# Mutations in an antibody Fv designed against a Wolfebacteria protein

Target sequence: MNLTEKQKELLNRRKVVALATASKDADPQVTFVEINLVEDDDLVFTDNQMTTARNNILENGKVVLMAFEQDYGYCLKLFGTAQYHTGGERFEYVKHLADNEGFSPRAAVVITIEHVIEFS

Starting Fv sequence: VH: QVQLLQSGAELVRPGSSVKISCKASGYDFTAAYIHWVKQRPGQGLEWIGQIFLFIGAVHYNGNFRDKATLTADKSSSTAYMHLSSLTSEDSAVYFCARQLVSRPYNFYWGQGTLVTVSA VL: DIQMTQSPASLSVSVGETVTITCRASENIDDALIWYQQKQGKSPQLLVYAASNLLDGVPSRFSGSGSGTQYSLKINSLQSEDFGSYYCQHAYDEPITFGAGTKLEIK

Computed backbone of the complex, before any changes:
């Protein structure tokens, strides 16, 4: 599904989000990630060193992201499916990010957004 | 380009306090942790604590919980460490280091701040 | 907390020799290990991340290896600019901790 311009504006400005994943046994995990690219229906971030979250994504891909204004006056809960890319266009994109200079990313994580809940 | 510029050397008396600053530029200040690390002369690196700038959450090494207080000012992109009740054991170089949230190996170190506690 | 046991504490070696520095973690850190070089009076400089990946610009005579709890930094054909102190650090969990360091001195 396509993100609205207001939703994209928040995600482009408030790039650090909470990422929730779970194992197939429903063992939950939450971590913070930095969004590197916001598309109409996709989000992309770099993986260098995720552990449990990576294993969960590889196992089932189900994720929830939470983004919010600093004052919590506008929040997004983003439900989607994560894919782990070790090659291709999205991987090349993260490899060439200025913030990745000098490092070799392990993957690009691409999240296809399936639905969004807004709170204001 | 990333830059962490720490405040200058401090010469202080025992029992006093000092506040060290770490001014950041060249990256999203809130998308990172700031760590503080102590190094006494000729000694190794000792982790003091971290502040997660996105939410302002702080985590301390237990040995420093009553010694150090970590804060930050987002408007000036500056992290601070306050050291209290100084003794000669607090004489050291103190580093700030930035760790990116989603790239946890991406550390960038400040130049260090020398604190000398002398009667 | 995860303890990092680094050895040796010091080495006295000649230019051209090969050295190995080891770091043992008290529990599995799943390759979340960083190696630093620190020159006298300078900040630590990152050499190796994720146990085995060289930061761009680090000479290929440096290499990192290991897995689980056991890790090594190897310097082949040591050069005069390689003398200084070396530290391991884990980035697996909070708090981050460091090895005690290895001083590498010219013989």
């Amino acid at each position: 599904m396509n993100l609205t311009e207001k939703q994209k504006e928040l995600l482009n400005r408030r790039k650090v989000v909470a990422l929730a994943t779970a194992s197939k046994d429903a063992d939950p995990q939450v971590t913070f990630v930095e969004i590197n690219l916001v598309e109409d229906d996709d989000l992309v971030f770099t993986d260098n060193q995720m552990t449990t979250a990576r294993n969960n994504i590889l196992e089932n891909g189900k994720v929830v992201l939470m983004a919010f204004e600093q004052d919590y006056g506008y929040c997004l809960k983003l439900f989607g499916t994560a894919q782990y890319h070790t090659g291709g266009e999205r991987f090349e994109y993260v490899k060439h990010l200025a913030d990745n200079e000098g490092f070799s990313p392990r993957a690009a994580v691409v999240i296809t957004i399936e639905h969004v809940i807004e709170f204001s | 380009q990333v830059q962490l510029l720490q405040s200058g050397a401090e010469l202080v008396r025992p029992g006093s306090s000092v506040k060290i600053s770490c001014k950041a530029s060249g990256y999203d200040f809130t998308a990172a942790y700031i760590h503080w690390v102590k190094q006494r002369p000729g000694q190794g690196l000792e982790w003091i604590g971290q502040i997660f700038l996105f939410i302002g959450a702080v985590h301390y090494n237990g040995n420093f919980r009553d010694k150090a207080t970590l804060t930050a000012d987002k408007s000036s992109s500056t992290a601070y460490m306050h050291l209290s009740s100084l003794t000669s054991e607090d004489s050291a170089v103190y580093f700030c280091a930035r760790q990116l949230v989603s790239r946890p190996y991406n550390f960038y170190w400040g130049q260090g701040t020398l604190v000398t506690v002398s009667a | 907390d995860i303890q990092m046991t680094q050895s040796p504490a010091s080495l006295s070696v000649s230019v051209g020799e090969t050295v190995t520095i080891t770091c043992r973690a008290s529990e599995n850190i799943d390759d979340a290990l960083i190696w630093y070089q620190q020159k006298q009076g300078k900040s630590p400089q990152l050499l190796v991340y994720a146990a085995s990946n060289l930061l761009d610009g680090v000479p290929s005579r440096f290499s990192g290896s290991g897995s689980g709890t056991q890790y090594s930094l190897k310097i082949n054909s040591l050069q005069s600019e390689d003398f200084g102190s070396y530290y391991c650090q884990h980035a697996y969990d909070e708090p981050i901790t460091f090895g005690a360091g290895t001083k590498l001195e010219i013989k």

The target is a pyridoxamine 5'-phosphate oxidase N-terminal domain-containing protein from Candidatus Wolfebacteria. The site spans strands bearing Val16, Phe32, Glu34 and Phe68, a loop containing Asn48 and Gln49, and a helix-to-loop segment from Asp99 to Ser104. All structures and binding effects are computed and still await experimental testing.

Numbering is sequential along each chain. Antibody residues are marked heavy or light, and unmarked residues belong to the target. Each step is compared with the template, the best design up to that point.

## Step 1: heavy Tyr105Gln

Heavy Tyr105Gln, in CDR-H3, is predicted to be beneficial and becomes the template. The glutamine rests against target Gln49, as the tyrosine did, and adds a hydrogen bond through its backbone. The pose shifts: heavy Ser102 gains a backbone hydrogen bond to Asn48 and heavy Ile55 reaches Phe68, while heavy Arg103 loses its salt bridge with Glu34. The benefit may come from this repositioning as a whole.

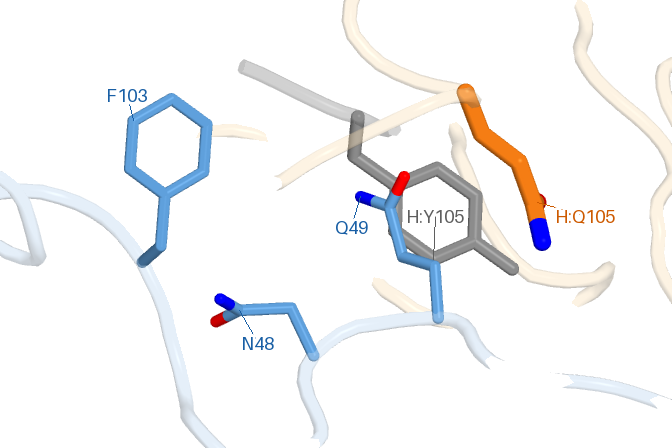
Heavy Tyr105Gln, with the old side chain in gray, the new one in orange, and target Asn48, Gln49 and Phe103 in blue. Here and below, any dashes link polar atoms that lie close in one sampled model; a bond that most other predictions lack is treated as absent in the text.

## Step 2: heavy Phe52Trp

Heavy Phe52Trp, in CDR-H2, gives a poorer predicted binder. The larger ring keeps the contact with target Phe32 and extends to Val16, but the pose moves. Heavy Val101 leaves Val16 and Val33, and heavy Ile55 leaves Phe68, suggesting that the extra bulk displaces neighbours from this hydrophobic surface.

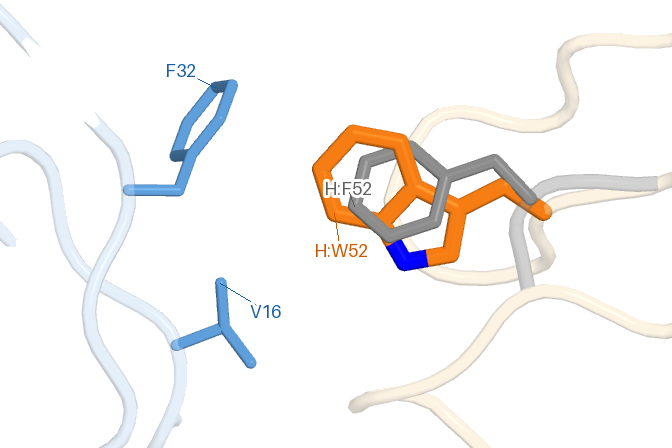
Heavy Phe52Trp beside target Val16 and Phe32, with the old binder superimposed on the new pose.

## Step 3: light Tyr92Met

Light Tyr92Met, in CDR-L3, is expected to hurt. The tyrosine lies against target Thr51 and hydrogen-bonds to Thr52, whereas methionine only grazes Thr51. A flexible side chain with no hydroxyl probably suits this polar patch less well.

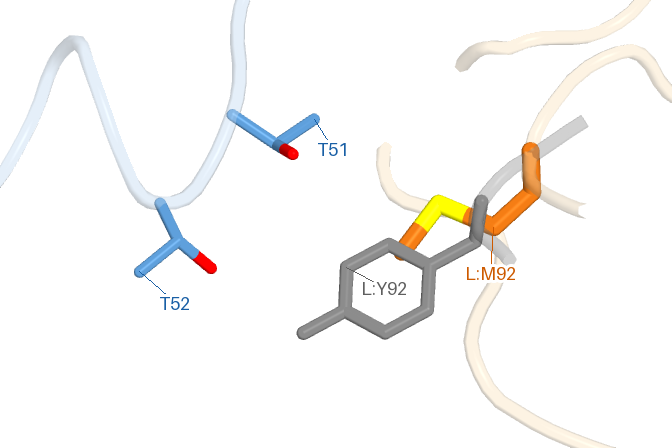
Light Tyr92Met near target Thr51 and Thr52.

## Step 4: heavy Ile55Gly

With heavy Ile55Gly, in CDR-H2, the Fv is predicted to bind more weakly. Isoleucine packs against target Phe68, while glycine makes only a glancing contact with Gln70. The pose shifts, and heavy Phe52 and heavy Phe54 lose hydrophobic contacts too, so the isoleucine may help seat the whole loop.

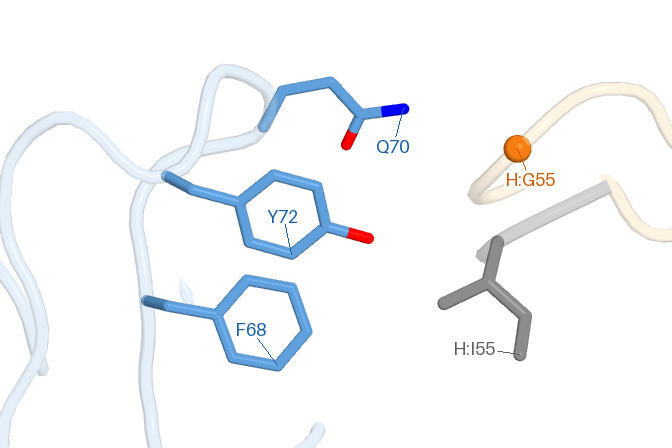
Heavy Ile55Gly with target Phe68, Gln70 and Tyr72.

## Step 5: light Tyr49Lys

The framework mutation light Tyr49Lys is predicted to be deleterious. The tyrosine packs against target Gln49 and Phe103. With lysine the complex cannot be modelled reliably, so its contacts are unknown, but a charged, flexible chain is plausibly a poor substitute for a ring beside Phe103.

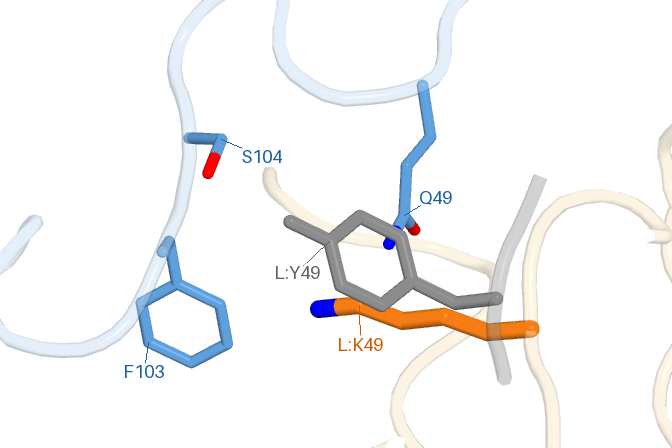
Light Tyr49Lys with target Gln49, Phe103 and Ser104.

## Step 6: light Asp30Asn

Light Asp30Asn, in CDR-L1, is predicted to be neutral and is not kept. A hydrogen bond to target Asn55 gives way to packing against Thr51. The negative charge appears dispensable here.

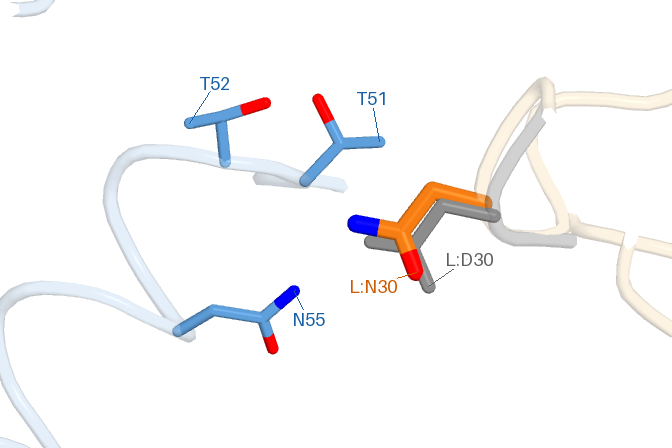
Light Asp30Asn near target Thr51, Thr52 and Asn55.

## Step 7: heavy Arg103Ile

Heavy Arg103Ile, in CDR-H3, leaves predicted binding about the same, so the template stands. Arginine contacts target Asn48 and Phe103 and hydrogen-bonds to Asn100 and the Asp99 backbone. Isoleucine packs against Asn48, Asn100 and Phe103 without those bonds. Heavy Asn106 picks up a bond to the Asp99 backbone, which may compensate.

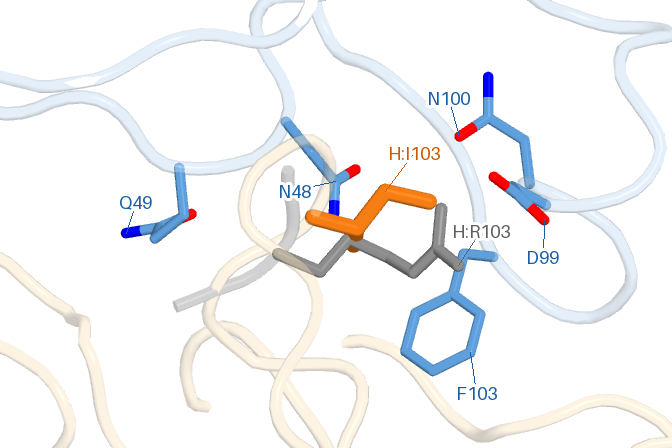
Heavy Arg103Ile among target Asn48, Gln49, Asp99, Asn100 and Phe103.

## Step 8: heavy Ile55Trp

Heavy Ile55Trp is inferior by the score. The isoleucine sits against target Phe68, but the tryptophan variant yields no dependable placement. Since glycine also fares worse, a medium-sized side chain seems the best fit of those tried.

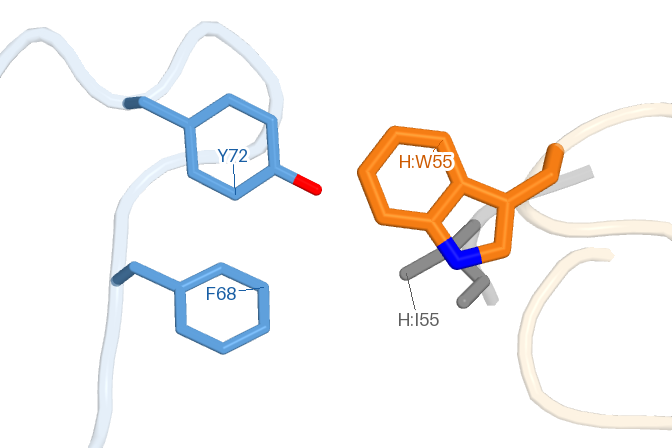
Heavy Ile55Trp beside target Phe68 and Tyr72.

## Step 9: heavy Arg103Lys

Heavy Arg103Lys makes little difference to the prediction and is set aside. Lysine reproduces the arginine's packing and its hydrogen bonds to target Asp99 and Asn100, although heavy Ser102 loses its bond to Asn48. As isoleucine does equally well, positive charge seems to offer no net advantage.

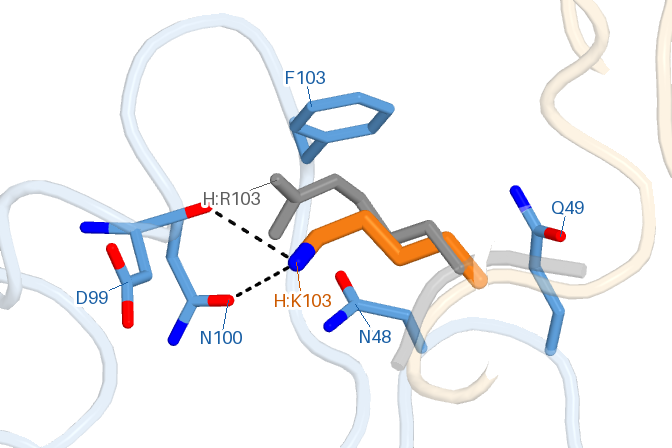
Heavy Arg103Lys among target Asn48, Gln49, Asp99, Asn100 and Phe103.

## Step 10: heavy Ser102Phe

Heavy Ser102Phe, in CDR-H3, produces a far poorer predicted binder. The serine's backbone hydrogen-bonds to target Asn48, and with phenylalanine no binding mode is predicted with confidence. A bulky ring may not fit where the loop approaches the target so closely.

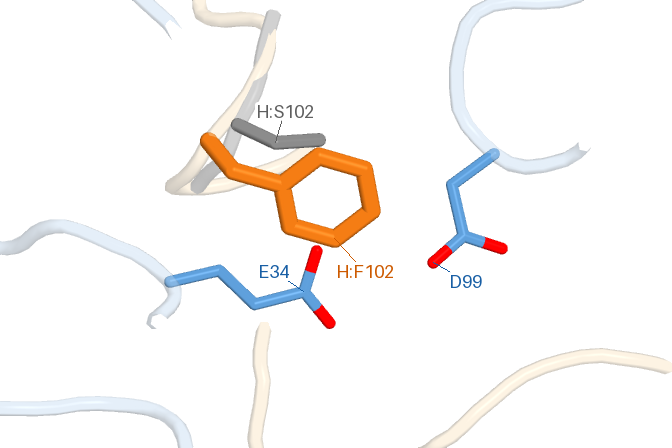
Heavy Ser102Phe near target Glu34 and Asp99.

## Step 11: heavy Pro104Leu

Heavy Pro104Leu is expected to hurt binding. Both residues pack against target Gln49, so the local contact does not explain the result. Proline restricts the backbone and may hold CDR-H3 in shape. Consistent with that, heavy Val101 loses Val16 and heavy Asn106 loses its hydrogen bond to Gln49.

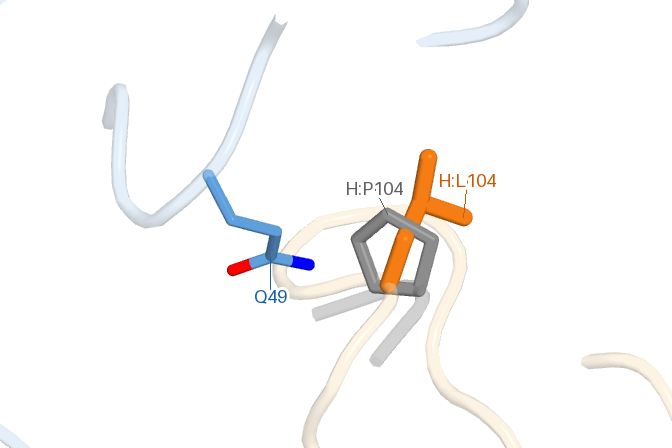
Heavy Pro104Leu against target Gln49.

## Step 12: heavy Arg103Asn

Heavy Arg103Asn is predicted to bind much more tightly and is carried forward. Asparagine keeps the packing against target Asn48 and Phe103 and the hydrogen bond to the Asp99 backbone, though the bond to Asn100 is absent in this model. Neighbours now engage Asp99: heavy Leu100 packs against it, heavy Ser102 hydrogen-bonds to it, and heavy Asn106 bonds to its backbone.

Some contacts with Gln49 and Phe68 are lost. The likely advantage is that a short amide, unlike arginine, lysine or isoleucine, can both donate a hydrogen bond and let the loop settle close.

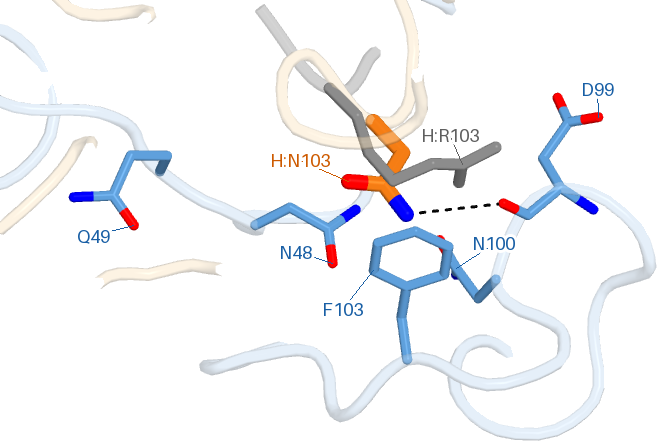
Heavy Arg103Asn among target Asn48, Gln49, Asp99, Asn100 and Phe103.

## Step 13: heavy Asn103Gly

Heavy Asn103Gly is inferior to the new template by the score. Glycine gives up target Phe103 and the Asp99 backbone and scarcely reaches Asn48. Heavy Ser102 and heavy Asn106 also lose their hydrogen bonds to Asp99. Small size alone is apparently insufficient, and the amide may organize the bonds around it.

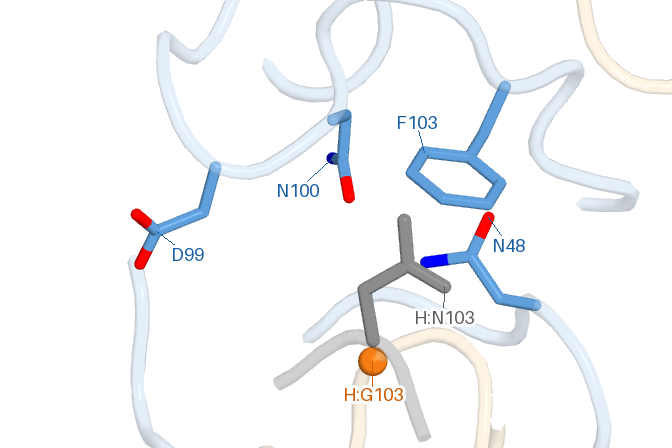
Heavy Asn103Gly with target Asn48, Asp99, Asn100 and Phe103.

## Step 14: heavy Asn103Asp

Heavy Asn103Asp is predicted to be strongly deleterious. Aspartate packs against and hydrogen-bonds to target Asn48, but loses Phe103 and the Asp99 backbone. It has nearly the shape of asparagine, which points to chemistry as the cause: a carboxylate cannot donate a hydrogen bond, and its charge may be repelled by Asp99.

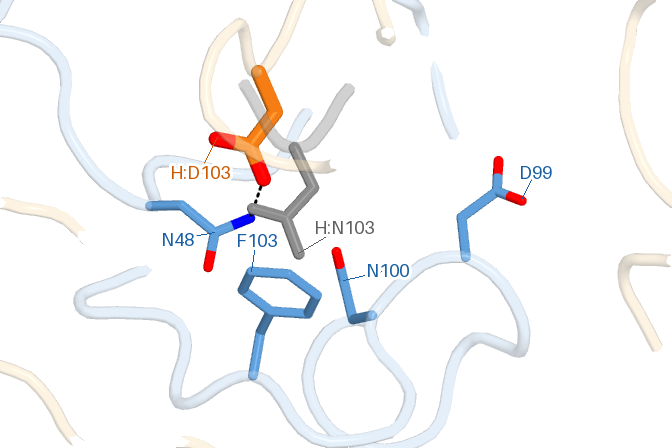
Heavy Asn103Asp with target Asn48, Asp99, Asn100 and Phe103.

## Step 15: heavy Gln105Trp

Heavy Gln105Trp gives a far better predicted binder and becomes the template. In the preceding model the glutamine touches only target Gln49. Tryptophan packs against Asn48, Gln49 and Phe103 and hydrogen-bonds to the Asn48 backbone. Heavy Pro104 regains Gln49, while heavy Asn103 gives up Phe103.

The broad indole ring, with its NH donor, seems to bridge two target loops. The original tyrosine contacted only Gln49, so aromatic character alone may not suffice, although that design also differed at heavy 103.

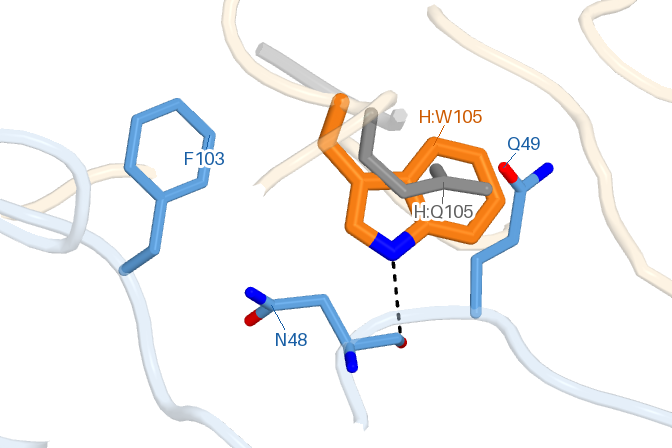
Heavy Gln105Trp with target Asn48, Gln49 and Phe103.

## Step 16: light Tyr49Asn

With light Tyr49Asn, the Fv is predicted to bind more weakly. Asparagine still touches target Phe103 but lacks the tyrosine's hydrogen bond to the Ser104 backbone, and light Leu55 and light Asp56 lose contacts with Gly102. Together with the lysine result, this suggests that the tyrosine's ring and reach help secure this target loop.

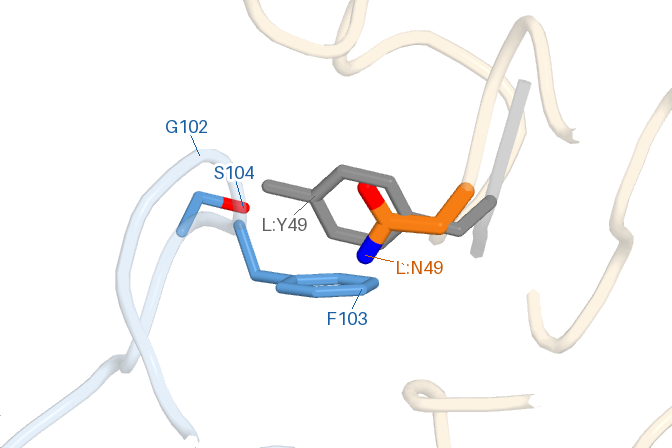
Light Tyr49Asn beside target Gly102, Phe103 and Ser104.

## Step 17: light Leu55Phe

Light Leu55Phe, in CDR-L2, is expected neither to help nor to hurt, and is not adopted. Both side chains pack against target Gly102 and Phe103. Heavy Asn103 and light Leu46 gain contact with Phe103, but without a clear benefit, so leucine may already cover this spot adequately.

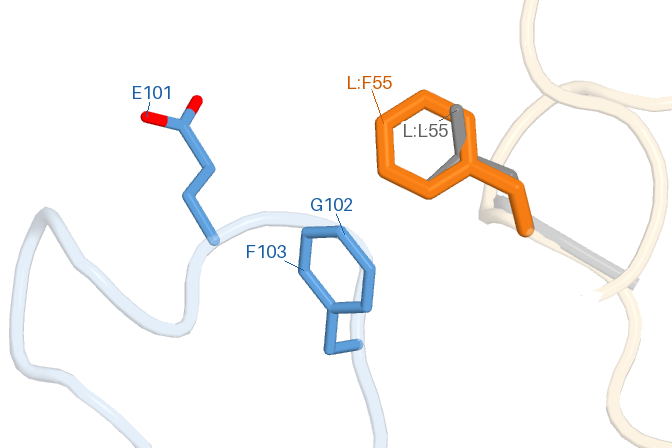
Light Leu55Phe beside target Glu101, Gly102 and Phe103.

## The resulting design

The best design is the template from step 15, which differs from the starting Fv by heavy Arg103Asn + Tyr105Trp. It is a far better predicted binder than the start, and its interface is modelled with confidence.

Final Fv sequence: VH: QVQLLQSGAELVRPGSSVKISCKASGYDFTAAYIHWVKQRPGQGLEWIGQIFLFIGAVHYNGNFRDKATLTADKSSSTAYMHLSSLTSEDSAVYFCARQLVSNPWNFYWGQGTLVTVSA VL: DIQMTQSPASLSVSVGETVTITCRASENIDDALIWYQQKQGKSPQLLVYAASNLLDGVPSRFSGSGSGTQYSLKINSLQSEDFGSYYCQHAYDEPITFGAGTKLEIK

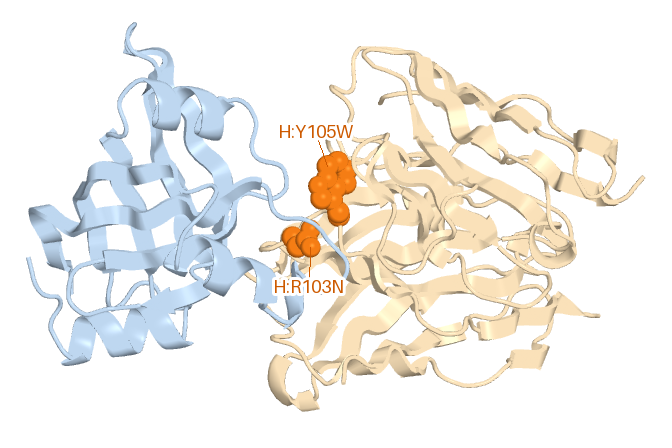
The final complex, with the target in pale blue, the Fv in pale orange and the side chains that differ from the start as orange spheres.

## What the predictions favor at this site

CDR-H3 carries the centre of the interface, joining target Asn48 and Gln49 to Asp99, Asn100 and Phe103. The predictions favor a short, neutral amide at heavy 103, which in the final model hydrogen-bonds to Asn100 and the Asp99 backbone. At heavy 105 they favor tryptophan, for its broad packing and its bond to the Asn48 backbone. Around these, they support keeping a small serine at heavy 102 and a rigid proline at heavy 104.

On the strands, target Val16, Phe32 and Phe68 are covered by heavy Phe52, heavy Phe54 and heavy Val101. Phenylalanine is preferred to tryptophan at heavy 52, and isoleucine to either size extreme at heavy 55. In the light chain, tyrosine is favored at position 49, against target Phe103 and Ser104, and it outperforms methionine at position 92. Light 55 accepts leucine or phenylalanine, and light 30 aspartate or asparagine.

The predictions argue most strongly against a negative charge at heavy 103 and a bulky ring at heavy 102. They also disfavor glycine at heavy 55 or heavy 103, and lysine or asparagine at light 49.